Engineer: The target is an archaeal MobA-like NTP transferase domain-containing protein: MIGTVILAAGESKRMGRPKLLLEVKGERVIDRVVNSFKDVADEVVVVLGHEPENLIPILGELEVRWEINEEYQEGMVSSIKTGVKTLKDCEALFLALGDQSIIKQDFLNAAIGAWKNGAKLVSPIHEDKKGHPVLFDQSLFEEILSLKREETLRKVIHEHDEDHELIDAGKWAIMDFDTPEDYQAVKEKF

The starting minibinder is: DAQEKVDSLSPEEQDHLARILYAEAYFVLRANGVPLGDAKGQKELVDKLKAMTPAERIEWLRAQ

Backbone model:
């Protein structure tokens, strides 16, 4: 059973609007992220935090599970833990960013294939940069749940470098937008 | 009186209140042991609340 944790707990008002609610090709970014996993993952949870009221009715329309992390201000690790606790019975979890408007299905399928062949961690890589989403085997869940609030997921990833498979992916895997110019570039490429 | 309190708010404040009551409903039901741990149950909650005014949501929450 494969699950997906979608991180949507952070503040995203850089463009005068919540970043997850911006549209790419007529779809909200959060809709695109959720829909990327519907055919791949058996369980999906969206982890909320900052102003969850902006997303709850949308997630209801999408019929996707959510959980509210009341400790979201402690940092991303607290939200990751909320998602892992929620889906702890899954055999593996994708960890996805709620504002990543492009996620390619061929990567998701390849990551599951690598995991079935023994990989404990699978990341996309583009031009020597690791991206998202990342797939984690359940053997790593307790280590993630043990992270201190000042630590990051990078600690767990580095401790498992020998079991970490990297799959060549497109620029989509490392793409980010923080400005109107970045957002416009994403819209123009797709 | 829930309706009196809601009526004292501006239209913008009433809209904001209506939105935050989604999160309040989730926490109240969870604290009372109501299982909302799946997408279907959560969608049913959202659909129920959408059909209510803010004052109706408050009264409904008090009865839970």
């Amino acid at each position: 059973m494969i699950g997906t944790v979608i991180l949507a707990a952070g503040e995203s008002k850089r463009m005068g609007r919540p970043k997850l609610l911006l549209e790419v090709k007529g779809e909200r970014v959060i809709d695109r992220v959720v829909n990327s996993f519907k055919d791949v993952a058996d369980e999906v949870v969206v982890v909320l935090g900052h102003e969850p009221e902006n997303l709850i009715p949308i997630l209801g329309e999408l019929e996707v599970r959510w959980e509210i992390n009341e400790e979201y201000q402690e940092g991303m690790v607290s939200s990751i833990k909320t998602g892992v606790k929620t889906l702890k019975d899954c055999e593996a979890l994708f960890l996805a960013l709620g504002d990543q408007s492009i996620i390619k299905q061929d990567f998701l399928n390849a990551a599951i294939g690598a995991w079935k062949n023994g990989a404990k961690l699978v990341s996309p890589i583009h031009e020597d940069k690791k991206g998202h989403p990342v797939l984690f085997d359940q053997s790593l869940f307790e280590e993630i749940l043990s992270l201190k609030r000042e630590e990051t997921l990078r600690k767990v990833i580095h401790e498992h470098d020998e079991d970490h498979e990297l799959i060549d992916a497109g620029k989509w895997a490392i793409m980010d937008f923080d400005t109107p110019e970045d957002y416009q570039a994403v819209k123009e490429k797709f | 009186d829930a309706q009196e309190k809601v009526d004292s708010l501006s239209p913008e404040e009433q809209d904001h209140l209506a939105r935050i009551l989604y999160a309040e409903a989730y926490f109240v039901l969870r604290a009372n042991g109501v299982p909302l741990g799946d997408a279907k149950g959560q969608k049913e909650l959202v659909d129920k609340l959408k059909a209510m005014t803010p004052a109706e949501r408050i009264e409904w929450l008090r009865a839970q």

Analyst: All structures and binding outcomes here are computed predictions, not measurements.

Engineer: With that binder as the baseline, what does K50I do in its third helix?

Analyst: Predicted binding is far weaker. The lysine forms a salt bridge with target E61, whereas the isoleucine design has no reliable placement on the target. A short hydrophobic side chain cannot pair with glutamate, so losing that charge pair is the likely cause.

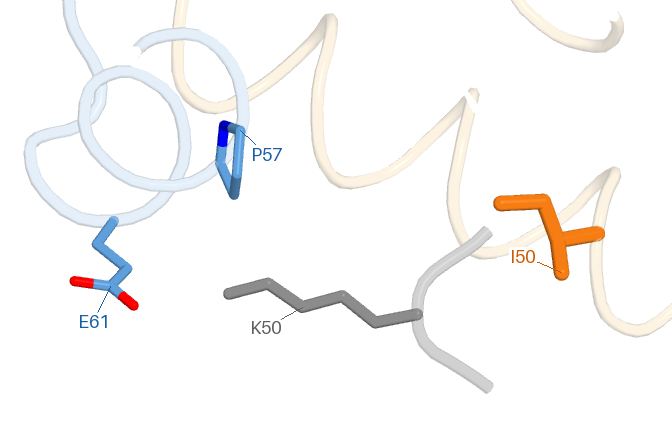
Binder mutation K50I overlaid on the baseline pose, with the old side chain gray, the new one orange and target P57 and E61 blue. Throughout, dashed lines are the polar contacts of just the one model drawn; the text counts only contacts that most of the models share.

Engineer: What about K43L, in the same helix?

Analyst: It is predicted to be strongly deleterious. Binder K43 rests against target E63, and with leucine the binding mode becomes uncertain. No salt bridge is modelled here, but a positive, flexible side chain probably suits this acidic loop residue better than a hydrophobic one.

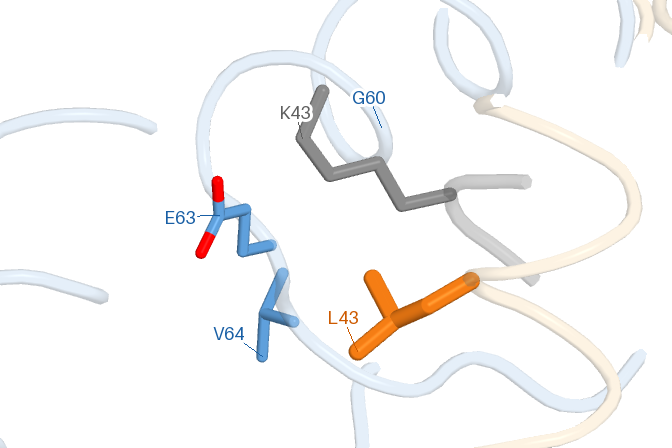
Binder mutation K43L beside target G60, E63 and V64.

Engineer: How does the neighbouring mutation Q42R fare?

Analyst: Predicted binding is much weaker. Binder Q42 lies against target R65 and W66 and hydrogen-bonds to the W66 backbone. With arginine, no dependable complex emerges. Its extra length may spoil that bond, and it would bring positive charge near target R65.

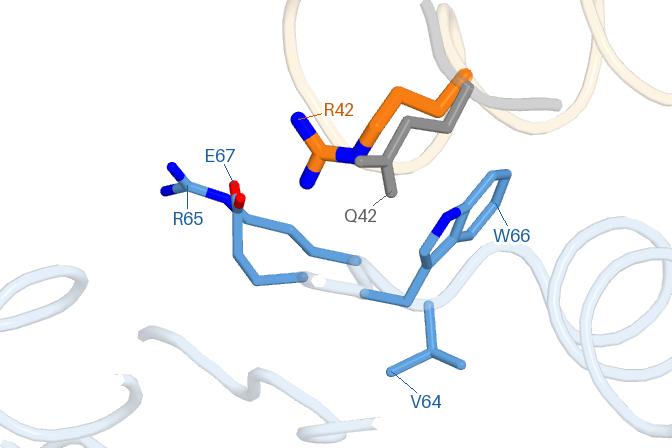
Binder mutation Q42R on the baseline pose, with target V64, R65, W66 and E67.

Engineer: And an uncharged replacement, Q42I?

Analyst: That is predicted to be highly deleterious too, leaving the binder's position unresolved. Isoleucine has no side-chain group to reproduce glutamine's hydrogen bond to the target W66 backbone, which suggests that added charge is not the only difficulty here.

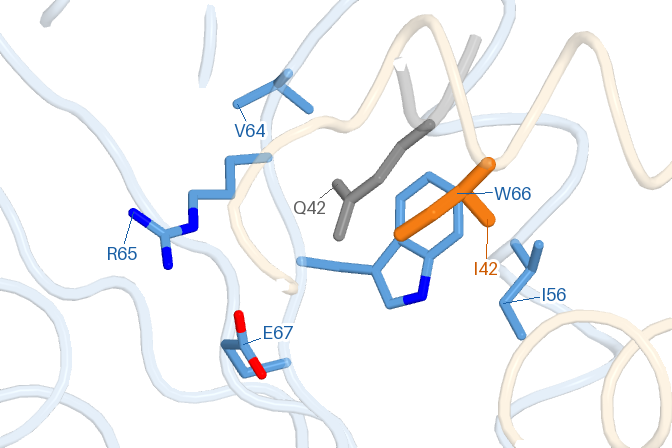
Binder mutation Q42I on the baseline pose, near target I56, R65 and W66.

Engineer: What does an aromatic ring do there, with Q42F?

Analyst: It greatly weakens predicted binding. Glutamine's contacts with target R65 and W66 give way to an uncertain arrangement. Phenylalanine offers more surface, but that apparently cannot replace a polar contact with the target strand.

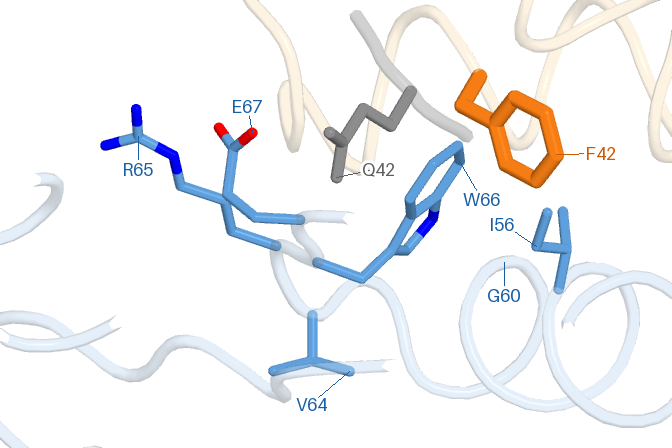
Binder mutation Q42F among target residues including V64, R65 and W66.

Engineer: Over in the binder's second helix, what happens with Y26W?

Analyst: It is predicted to be roughly neutral, so the baseline keeps tyrosine. Binder Y26 hydrogen-bonds to target E67 and touches I68. Tryptophan loses the bond but lies against target W66, E67 and I68, while binder V46 gains contact with target I56. The added packing may offset the loss, or the bond may matter little.

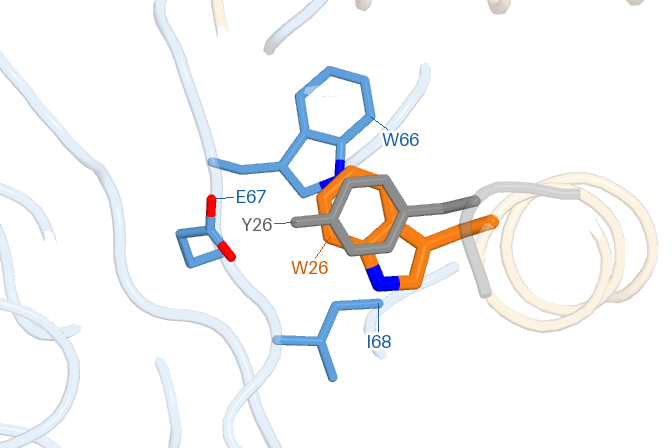
Binder mutation Y26W with target W66, E67 and I68.

Engineer: How about the small, polar replacement Q42S?

Analyst: Predicted binding is far weaker, with no trustworthy bound structure. Serine can form hydrogen bonds, but it is probably too short to reach the target W66 backbone while covering R65 and W66 as glutamine does.

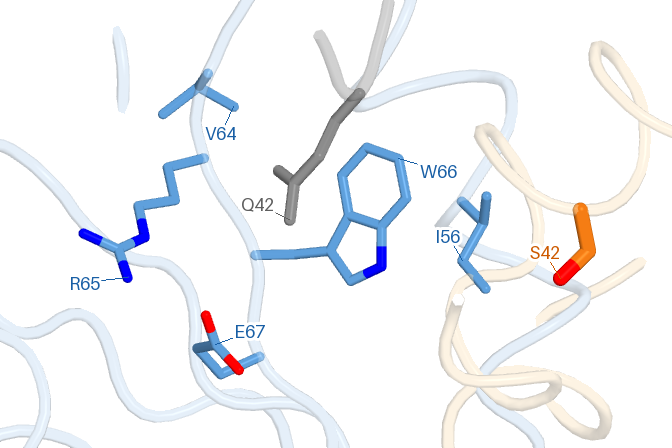
Binder mutation Q42S on the baseline pose, near target R65, W66 and E67.

Engineer: What comes of G37N, in the loop between those binder helices?

Analyst: Predicted binding is stronger, and this design becomes the baseline. Glycine and asparagine both make a backbone hydrogen bond to target R65, so that contact does not explain the gain. Asparagine might restrict the loop's flexibility in a useful way, though that is conjecture.

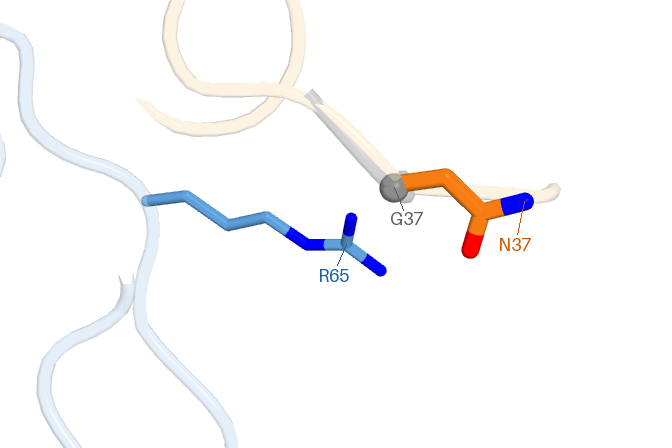
Binder mutation G37N next to target R65.

Engineer: With G37N carried forward, what does R30M do in the second helix?

Analyst: The mutation is predicted to be strongly deleterious. In this baseline, binder R30 forms a salt bridge with target E67, rather than with E70 as in the starting design. The methionine design cannot be placed reliably. It keeps a long side chain, which points to arginine's charged tip as the important part.

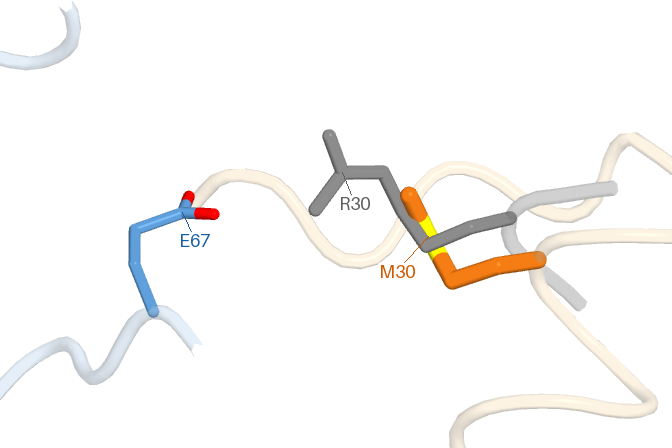
Binder mutation R30M alongside target E67.

Engineer: And A39E, in the third helix?

Analyst: Predicted binding is much weaker. Binder A39 nestles against target E63, V64 and R65, while glutamate leaves the complex in doubt. The larger side chain may crowd this loop or repel target E63, and this design cannot separate the two effects.

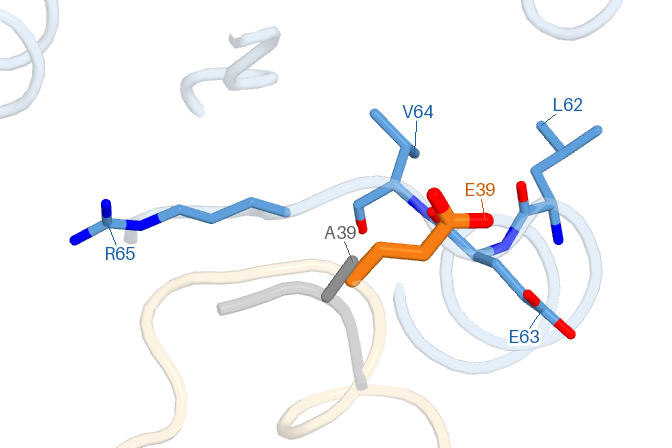
Binder mutation A39E on the baseline pose, with target L62, E63, V64 and R65.

Engineer: How does Q42H compare with the baseline?

Analyst: It is predicted to be highly deleterious. Here binder Q42 contacts target R65 and W66, with a further hydrogen bond to W66 besides the backbone one. Histidine yields no convincing complex. Its ring can hydrogen-bond, but perhaps not at the distance and angle that glutamine's flexible amide reaches.

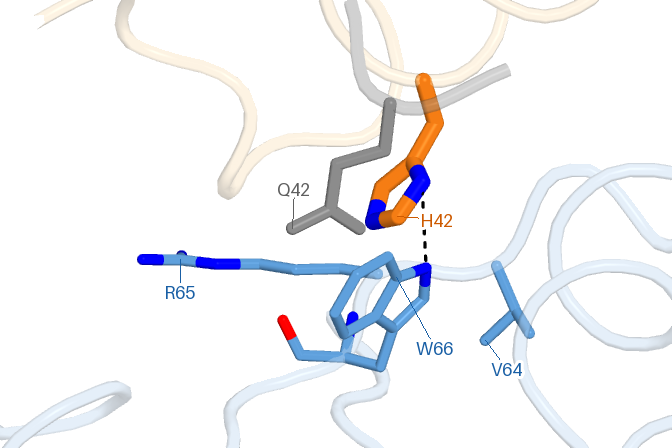
Binder mutation Q42H beside target V64, R65 and W66.

Engineer: What is the effect of Y26D?

Analyst: Predicted binding becomes far weaker. The baseline tyrosine sits against target W66 and I68 and hydrogen-bonds to E67, but with aspartate the interface is unresolved. Removing the ring probably costs hydrophobic packing, and the new negative charge may repel target E67.

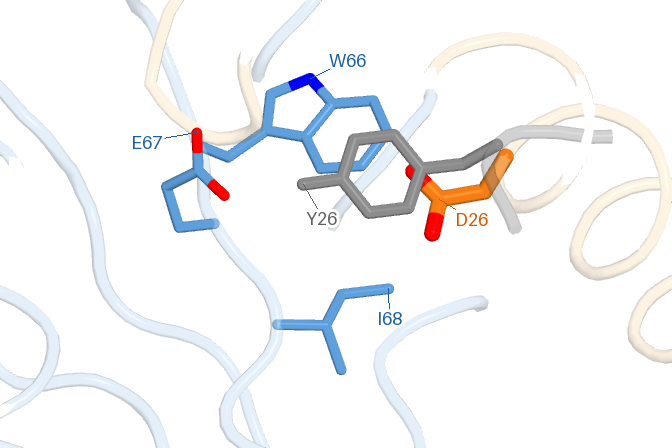
Binder mutation Y26D on the baseline pose, with target W66, E67 and I68.

Engineer: And Y26F at the same position?

Analyst: That is predicted to be beneficial, and it joins G37N in the baseline. Phenylalanine keeps the contacts with target W66 and I68 without the hydrogen bond to E67. Elsewhere, binder V46 gains packing against target I56 and W66, binder Q42 loses its extra bond to target W66, and binder R30 comes near the like-charged target R65.

These mixed shifts give no single explanation. Taken with the tryptophan and aspartate designs, though, the result suggests that the ring matters and the hydroxyl is dispensable.

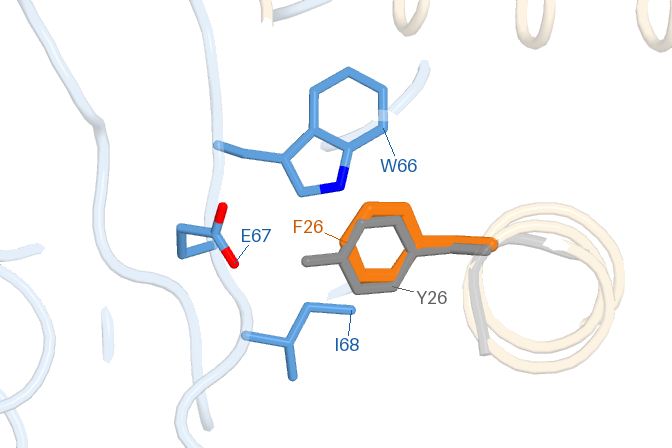
Binder mutation Y26F alongside target W66, E67 and I68.

Engineer: On that baseline, what does Q42W give?

Analyst: Much weaker predicted binding. Glutamine still touches target R65 and W66 and bonds to the W66 backbone, whereas the tryptophan design has no well-defined placement. The bulky ring probably cannot fit while preserving that bond.

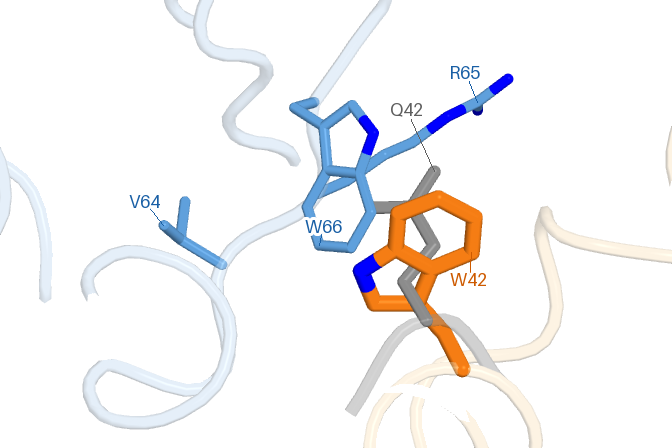
Binder mutation Q42W on the baseline pose, with target V64, R65 and W66.

Engineer: What about A23V, in the second helix?

Analyst: Predicted binding is stronger, so the baseline takes this mutation too. Binder A23 only grazes target P52 and I56, while valine makes fuller contact with target P52 and E53. Its extra methyl groups plausibly fill spare room against the target helix.

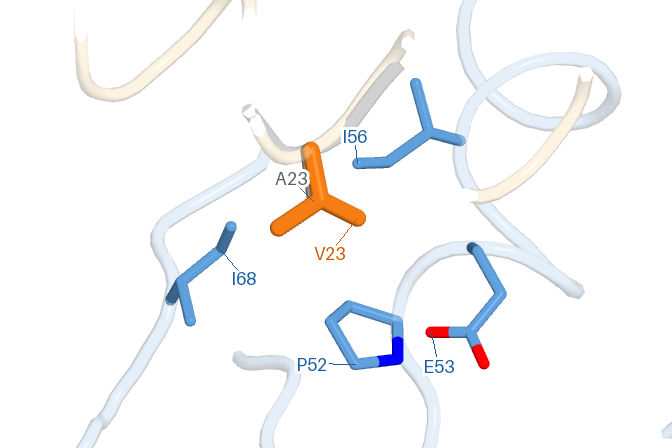
Binder mutation A23V among target P52, E53, I56 and I68.

Engineer: How does Q42Y fare on that design?

Analyst: It is predicted to be strongly deleterious, and the baseline stands. Glutamine's packing on target R65 and W66 and its backbone bond are replaced by an uncertain interface. Tyrosine carries its hydroxyl at the end of a rigid ring, probably in the wrong place to substitute for the amide.

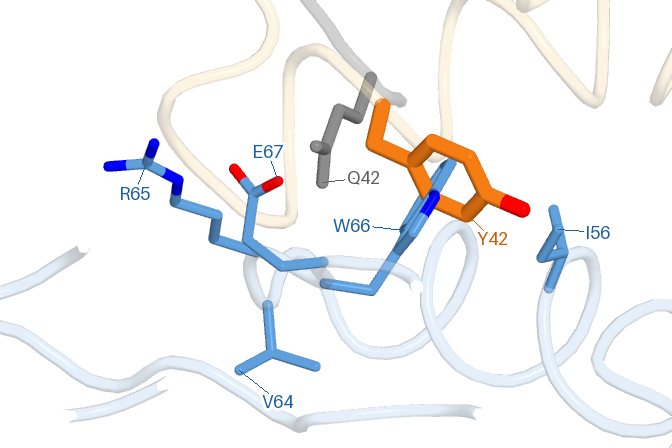
Binder mutation Q42Y on the baseline pose, near target V64, R65 and W66.

Engineer: Which design is best overall?

Analyst: A23V+Y26F+G37N, with a confidently modelled interface and far stronger predicted binding than the starting binder. Its sequence is: DAQEKVDSLSPEEQDHLARILYVEAFFVLRANGVPLNDAKGQKELVDKLKAMTPAERIEWLRAQ

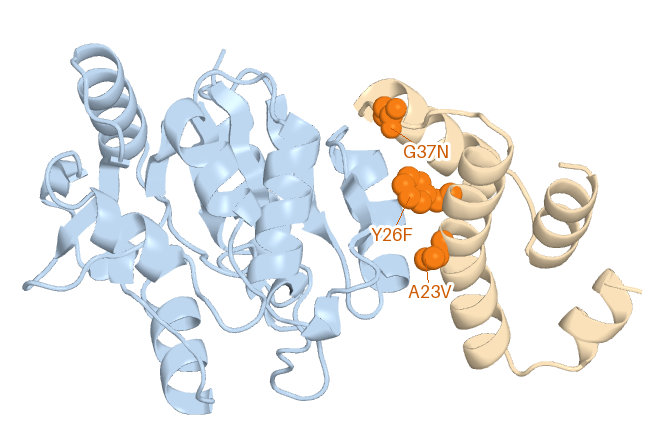
The whole final complex, with the target pale blue, the binder pale orange and the side chains of A23V+Y26F+G37N as orange spheres.

Engineer: So what does this target want from a binder?

Analyst: The predictions favor hydrophobic packing from the binder's second helix, with valine at 23 against target P52 and E53, and an aromatic ring at 26, preferably phenylalanine, against target W66 and I68. Binder R19, I20, Y22, F27 and V46 also line the interface, but their preferences are untested.

Along target R65 and W66, the predictions favor asparagine over glycine at binder position 37, a small alanine at 39, and glutamine at 42, whose amide reaches the target backbone. They also favor positive side chains facing the target's glutamates: binder R30 near target E67, binder K43 near target E63, and binder K50 near target E61.

The changes they argue against are making those basic residues hydrophobic, putting an acid at binder position 26 or 39, and replacing binder Q42, where every alternative tried is predicted to bind far more weakly.